A methionine on the side of a helix offers a greasy foothold on the target, a YrhB domain-containing protein from Bradyrhizobium. The same helix carries small alanines and a pair of glutamates, and the starting nanobody lay along it.

Target sequence: MSPDQAMALAEAEVMNIGIACGDDLALVSEQTLEVAEGWVFFYNTREYIETGNSSSRLAGNGPILVDRAGCVHHLPTATSWEDALAQFRKSSI

Starting nanobody, numbered sequentially rather than by an antibody scheme: QVQLVESGGGLVQAGGSLKVSCAASGRTDSIYMTAWFRQAPGKEREFVSGIFVNGRTRYADSVKGRFTISRDNTKNTVSLQMDSLKPEDTAVYYCAAIVSDPARGRRRRLNMYWGQGTQVTVSS

Predicted complex (target, then binder):
Amino acid sequence: MSPDQAMALAEAEVMNIGIACGDDLALVSEQTLEVAEGWVFFYNTREYIETGNSSSRLAGNGPILVDRAGCVHHLPTATSWEDALAQFRKSSI
Amino acid sequence: QVQLVESGGGLVQAGGSLKVSCAASGRTDSIYMTAWFRQAPGKEREFVSGIFVNGRTRYADSVKGRFTISRDNTKNTVSLQMDSLKPEDTAVYYCAAIVSDPARGRRRRLNMYWGQGTQVTVSS
């Protein structure tokens, strides 16, 4: 699984979320992190990403982990991404 | 359950143009993104361009302004028009589709389906 493949999977998942919620969503690609398990992607509305308008900013949009096998995981939304990843690691054992 | 067949590859001189096409069959109504990737010898497979189910497009920086992705929904075909080709564009070009199951019951999984690839060779 390459980073480009993982990004494409994350984009498809974010598109699916946006269709379900009626929002135009995009990855914040400059925030993408590689971790041992794969890649962590962050997303928000395209308007917020492009303009910084706080009224367009999503609340409760936890990051997405694409693991090296190509599985997409939604990380918890109520904590920092570091804490969300730590919780994912514990439940994956 | 999606089959992809690429066509249109070949040999072209630098500065030339080529169009590659990807015909999809099977569960095409479940495709969220159709993309072109490419792989040069000794390199990882890299993203080139994609078109999403809503028609939005994305391009790698190295091809912006030179390549154009398009989709014909009546033929289930996605094409990549490649202009101003450079020797660095030489690669096997792969069509990929990202497909999701309907939201029912079990955990939904995204799958990436691949074509067999088509060779594009740009001579200097």

All structures, and all verdicts on whether binding rose, fell or held, came from computation rather than experiment. Each mutant was built on and compared with the template, the best design up to that point.

The first mutant, R58H/R108Q, changed arginines that formed salt bridges with the target: R58 in CDR2 with E11, and R108 in CDR3 with E13. They also touched the target's M7 and N16, respectively. Predicted binding was greatly reduced, and no reliable complex emerged. Losing positive charge opposite both glutamates may have been the cause, though the mutations were not separated.

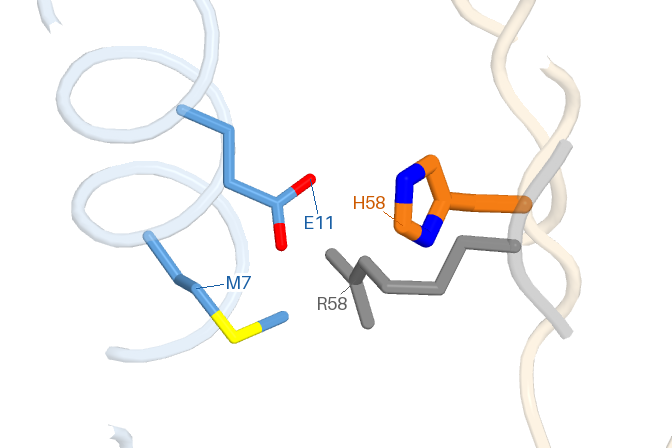
R58H beside the target's M7 and E11, with the old side chain gray, the new one orange and target residues blue. Throughout, dashed lines are the polar contacts of just the one model drawn; a bond that most other predictions lack is treated as absent in the text.

R58K/R107V changed the same CDR2 arginine along with R107, which hydrogen-bonded to the target's H73. Predicted binding was essentially unchanged. K58 kept the salt bridge and the M7 contact, while V107 rested against H73. Lysine apparently could stand in for arginine, and the lost hydrogen bond may have been offset by new ones from the binder's R106 to the target's H74.

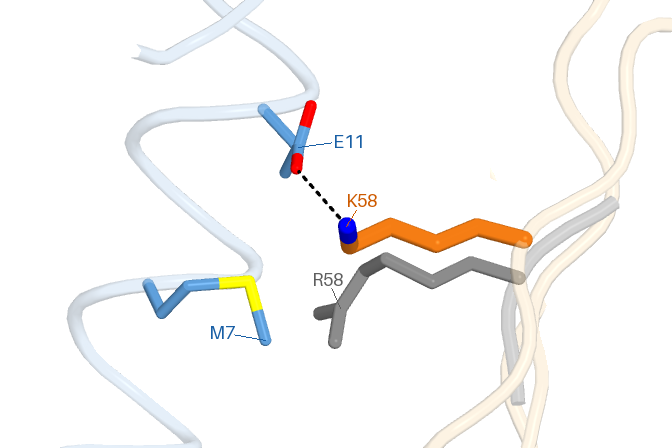
R58K with the target's M7 and E11.

In Y32F/M112Q, the CDR1 tyrosine had touched and hydrogen-bonded to the target's N16, and the CDR3 methionine had lain against its Q5. The calculation strongly disfavored the pair. With no trustworthy pose, the loss could not be assigned to either the missing hydroxyl or the more polar glutamine.

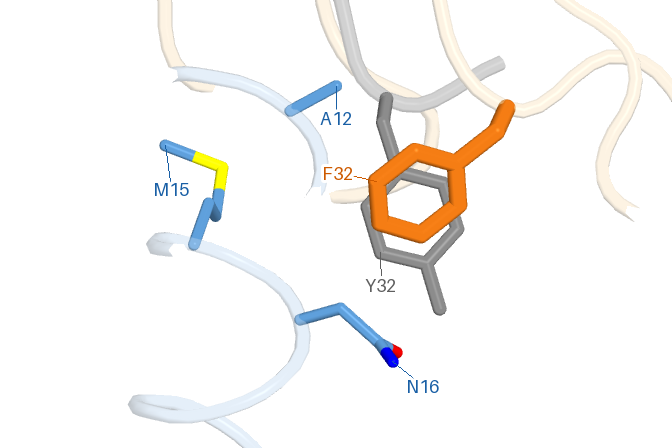
Y32F with the target's A12, M15 and N16.

L110R replaced a CDR3 leucine that sat against the target's A12 and E13. The result was a large predicted loss, with no dependable placement. Despite the nearby glutamate, this spot probably needed a compact nonpolar group rather than a long charged one.

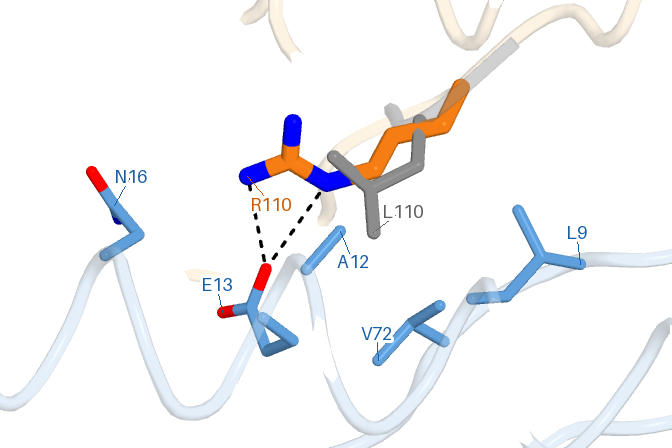
L110R with the target's L9, A12, E13, N16 and V72.

M33L/R58K combined a change at the CDR1 methionine touching the target's A8 with one at the arginine paired with E11. The predicted effect was positive, and this mutant became the template. L33 and K58 kept their predecessors' contacts, while the binder's framework engaged further: F37 reached A8, and E44 and R45 met the target's S2. The shorter leucine may have let the nanobody settle closer.

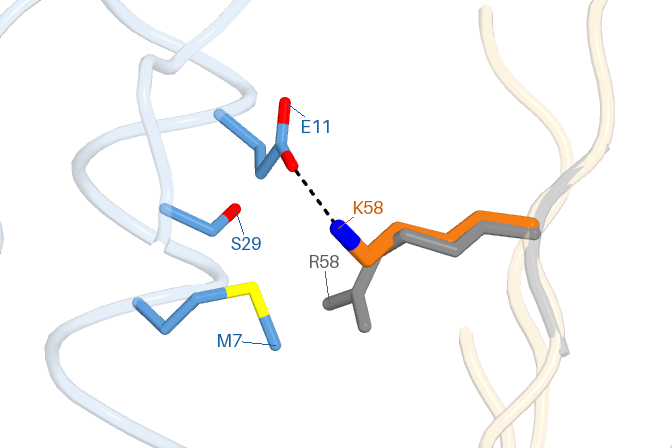
R58K with the target's M7, E11 and S29.

L110K altered the leucine that now touched the target's L9 as well as A12 and E13. This mutant was predicted to bind much more weakly and gave no credible complex. As with arginine, a charge probably suited the largely nonpolar patch poorly.

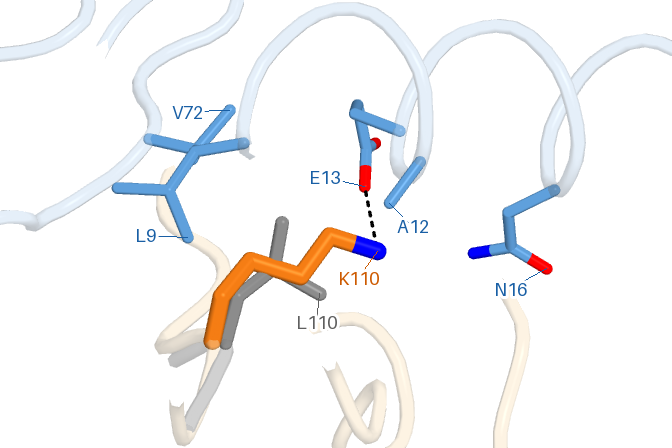
L110K with the target's L9, A12, E13, N16 and V72.

N54F/R108K changed the CDR2 asparagine against the target's M15 and the arginine bridging to E13. Predicted binding fell sharply, leaving the pose uncertain. Lysine preserved the charge, so crowding by phenylalanine or the lysine's shorter reach were both possible explanations.

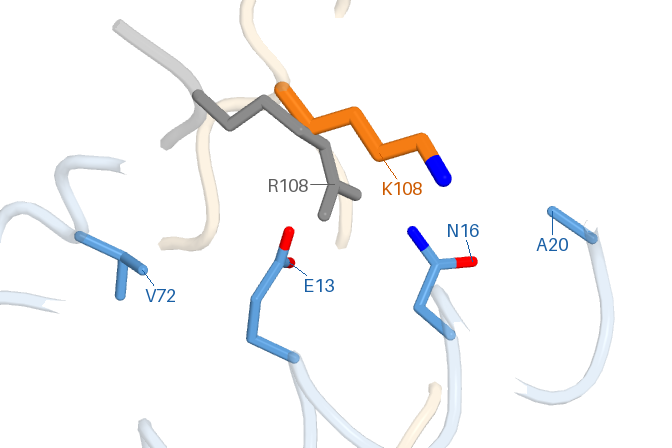
R108K with the target's E13, N16, A20 and V72.

I98L/L110I exchanged isomers in CDR3, where I98 covered the target's A8, L9 and A12, and L110 its L9, A12 and E13. The predicted effect was strongly negative, with no convincing pose. Since size and hydrophobicity were preserved, the position of the side-chain branches likely mattered.

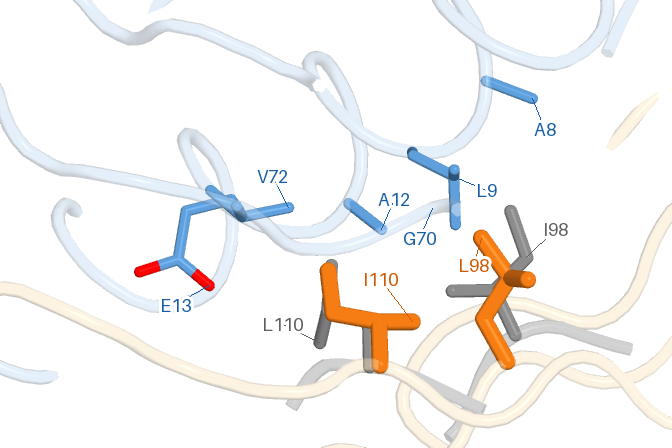
I98L and L110I with the target's A8, L9, A12, E13, G70 and V72.

Y32H put a smaller ring in place of the tyrosine that touched and hydrogen-bonded to the target's N16. Predicted binding stayed about level, so the template was retained. H32 kept the hydrogen bond but not the packing. The binder's S100 also bonded to N16, while its V53 left M15, so the shifts may have cancelled.

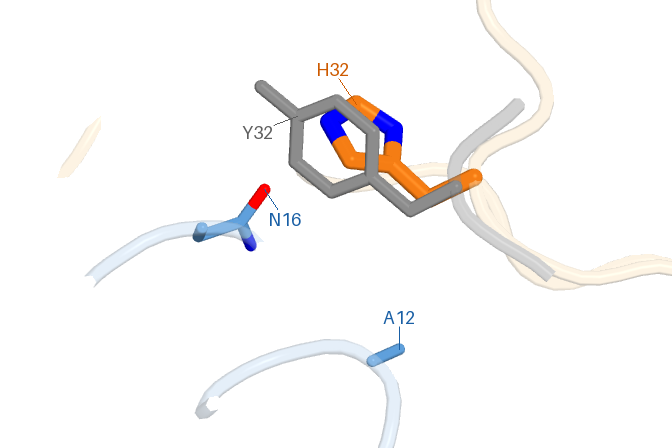
Y32H with the target's A12 and N16.

I98S/R108D changed the isoleucine over the target's A8, L9 and A12 and the arginine paired with E13. A steep predicted loss followed, and no reliable complex formed in the model. Serine would leave the nonpolar patch uncovered and aspartate would face a like charge; either could have been responsible.

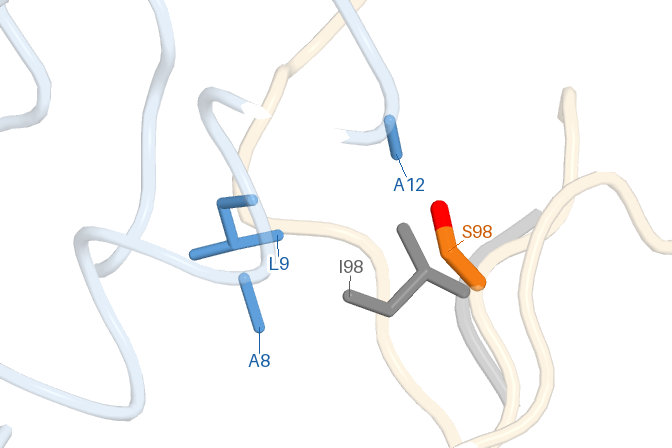
I98S, laid onto the template's pose, with the target's A8, L9 and A12.

F52Y/N54M altered CDR2, where F52 lay against the target's E11 and M15, and N54 against M15. It was heavily disfavored by the calculation and had no settled pose. The added hydroxyl or the longer methionine may not have fitted around M15.

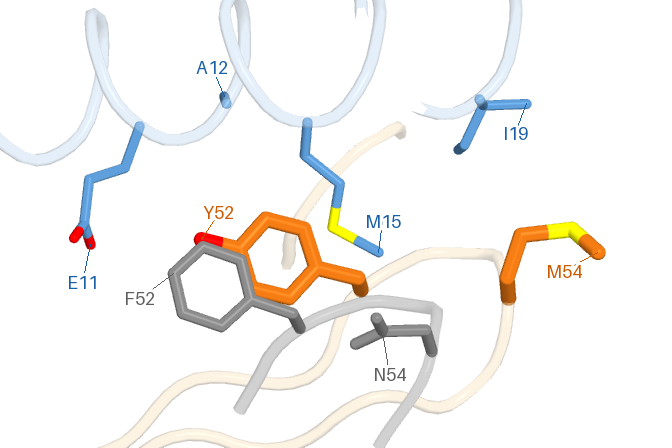
F52Y and N54M with the target's E11, A12, M15 and I19.

F52R/R107N replaced that phenylalanine and an arginine that only grazed the target's V72 and H73. Predicted binding was far weaker, with no dependable placement. Position 107 had accepted valine earlier, so losing the ring against M15 was the likelier cause, though this was not isolated.

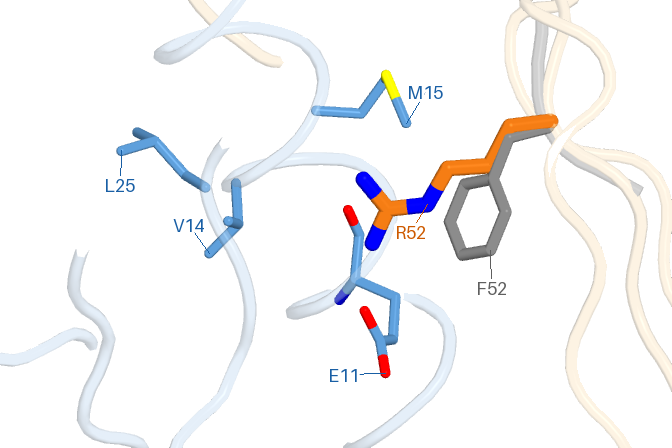
F52R, laid onto the template's pose, with the target's E11, V14, M15 and L25.

L110I was then tried alone, at the leucine touching the target's L9, A12 and E13. Predicted binding was reduced. I110 kept L9 and E13 and reached V72, but lost A12, suggesting that leucine's shape fitted the helix better. The loss was milder than with I98L/L110I, implying that I98L had added to the damage there.

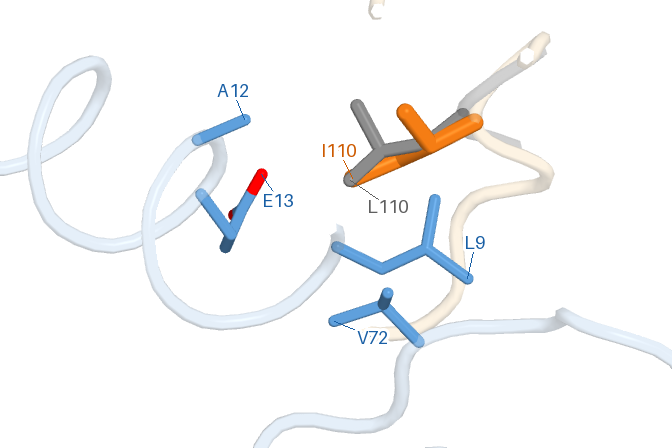
L110I with the target's L9, A12, E13 and V72.

Y32L put an aliphatic side chain where tyrosine had hydrogen-bonded to and rested on the target's N16. It produced a predicted gain and became the template, keeping M33L/R58K. L32 touched both A12 and N16 without the hydrogen bond, and the binder's R108 lost its salt bridge to E13. A close nonpolar fit seemed to outweigh those polar contacts.

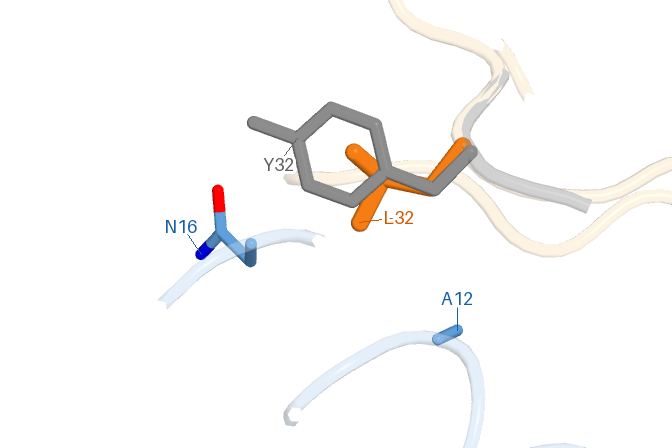
Y32L with the target's A12 and N16.

F52Y/I98L changed the ring against the target's E11 and M15 and the isoleucine over A8, L9 and A12. The predicted effect was severely negative, and the complex could not be modelled reliably. Each mutation had appeared in an earlier large loss, hinting that both sites were sensitive to small changes, but neither was tested alone.

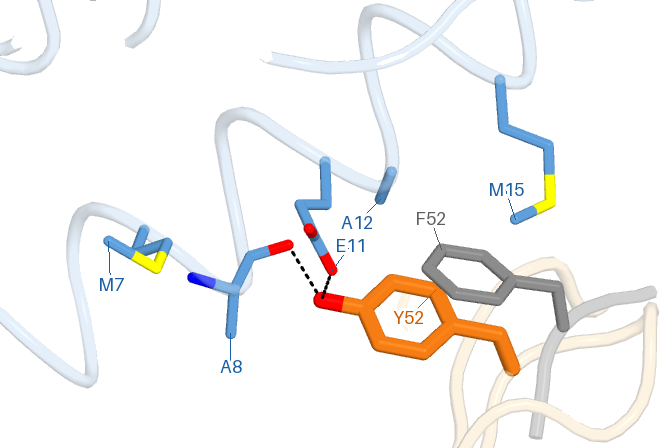
F52Y with the target's M7, A8, E11, A12 and M15.

K58R restored arginine where lysine touched and formed a salt bridge with the target's E11. The calculation showed no real difference, and lysine stayed. R58 held the bridge and touched M7, while the binder's F37 and F47 lost contact with A8 and M7, respectively. Either cation appeared adequate, pointing to M33L as the likely source of the M33L/R58K gain.

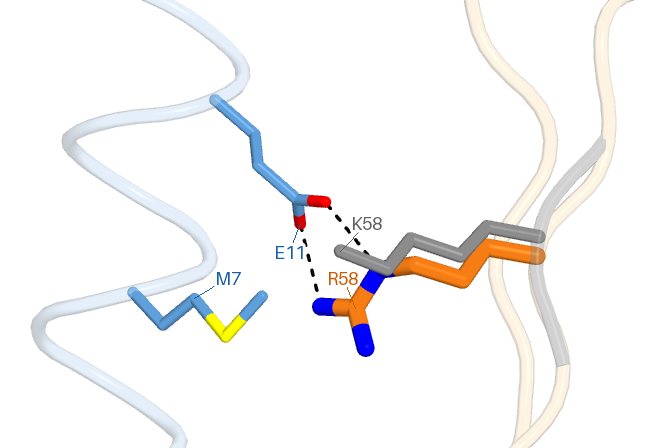
K58R with the target's M7 and E11.

L32I/R108Y changed the leucine on the target's A12 and N16 and an arginine that by now only brushed N16. This mutant was predicted to bind more tightly and became the template. I32 extended its contacts to M15, while Y108 lay against E13 and N16 and hydrogen-bonded to E13. Both plausibly filled out the interface, but their contributions were not separated.

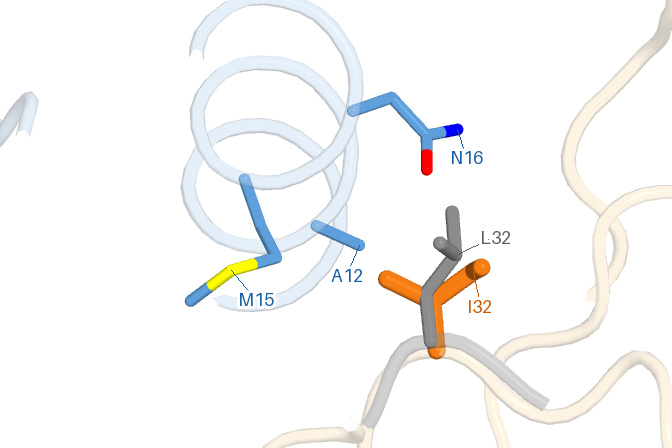
L32I with the target's A12, M15 and N16.

The best design overall carried Y32I/M33L/R58K/R108Y. It was predicted to bind far more tightly than the starting nanobody, and its interface was modelled with confidence.

Final sequence: QVQLVESGGGLVQAGGSLKVSCAASGRTDSIILTAWFRQAPGKEREFVSGIFVNGRTKYADSVKGRFTISRDNTKNTVSLQMDSLKPEDTAVYYCAAIVSDPARGRRYRLNMYWGQGTQVTVSS

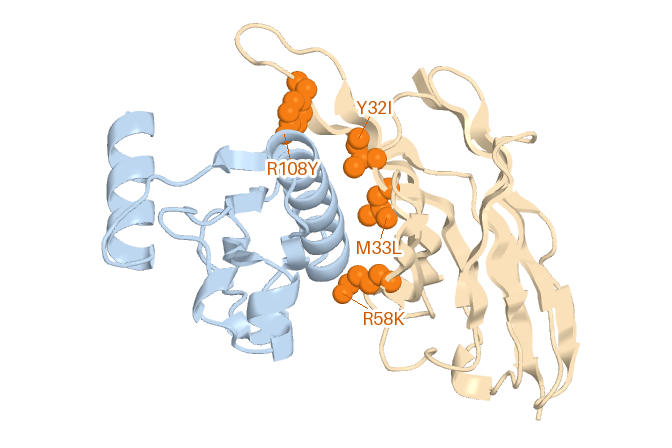
The final complex, with the target pale blue, the binder pale orange and side chains that differ from the start as orange spheres.

The predictions favored a close nonpolar fit over the target's A8, L9, A12 and M15. On the binder, that meant leucine or isoleucine at 32, leucine at 33 and 110, isoleucine at 98 and phenylalanine at 52. Framework residues F37, F47 and W114 covered the start of the helix around the target's D4 and Q5.

Opposite the target's E11, lysine or arginine at 58 served equally well in the models. E13 did not need a salt bridge, and the best design met it with tyrosine at 108. The predictions argued most clearly against positive charge at 110, and less strongly against isoleucine there. They also counselled leaving positions 52, 54 and 98 alone, although every change at those sites came paired with another.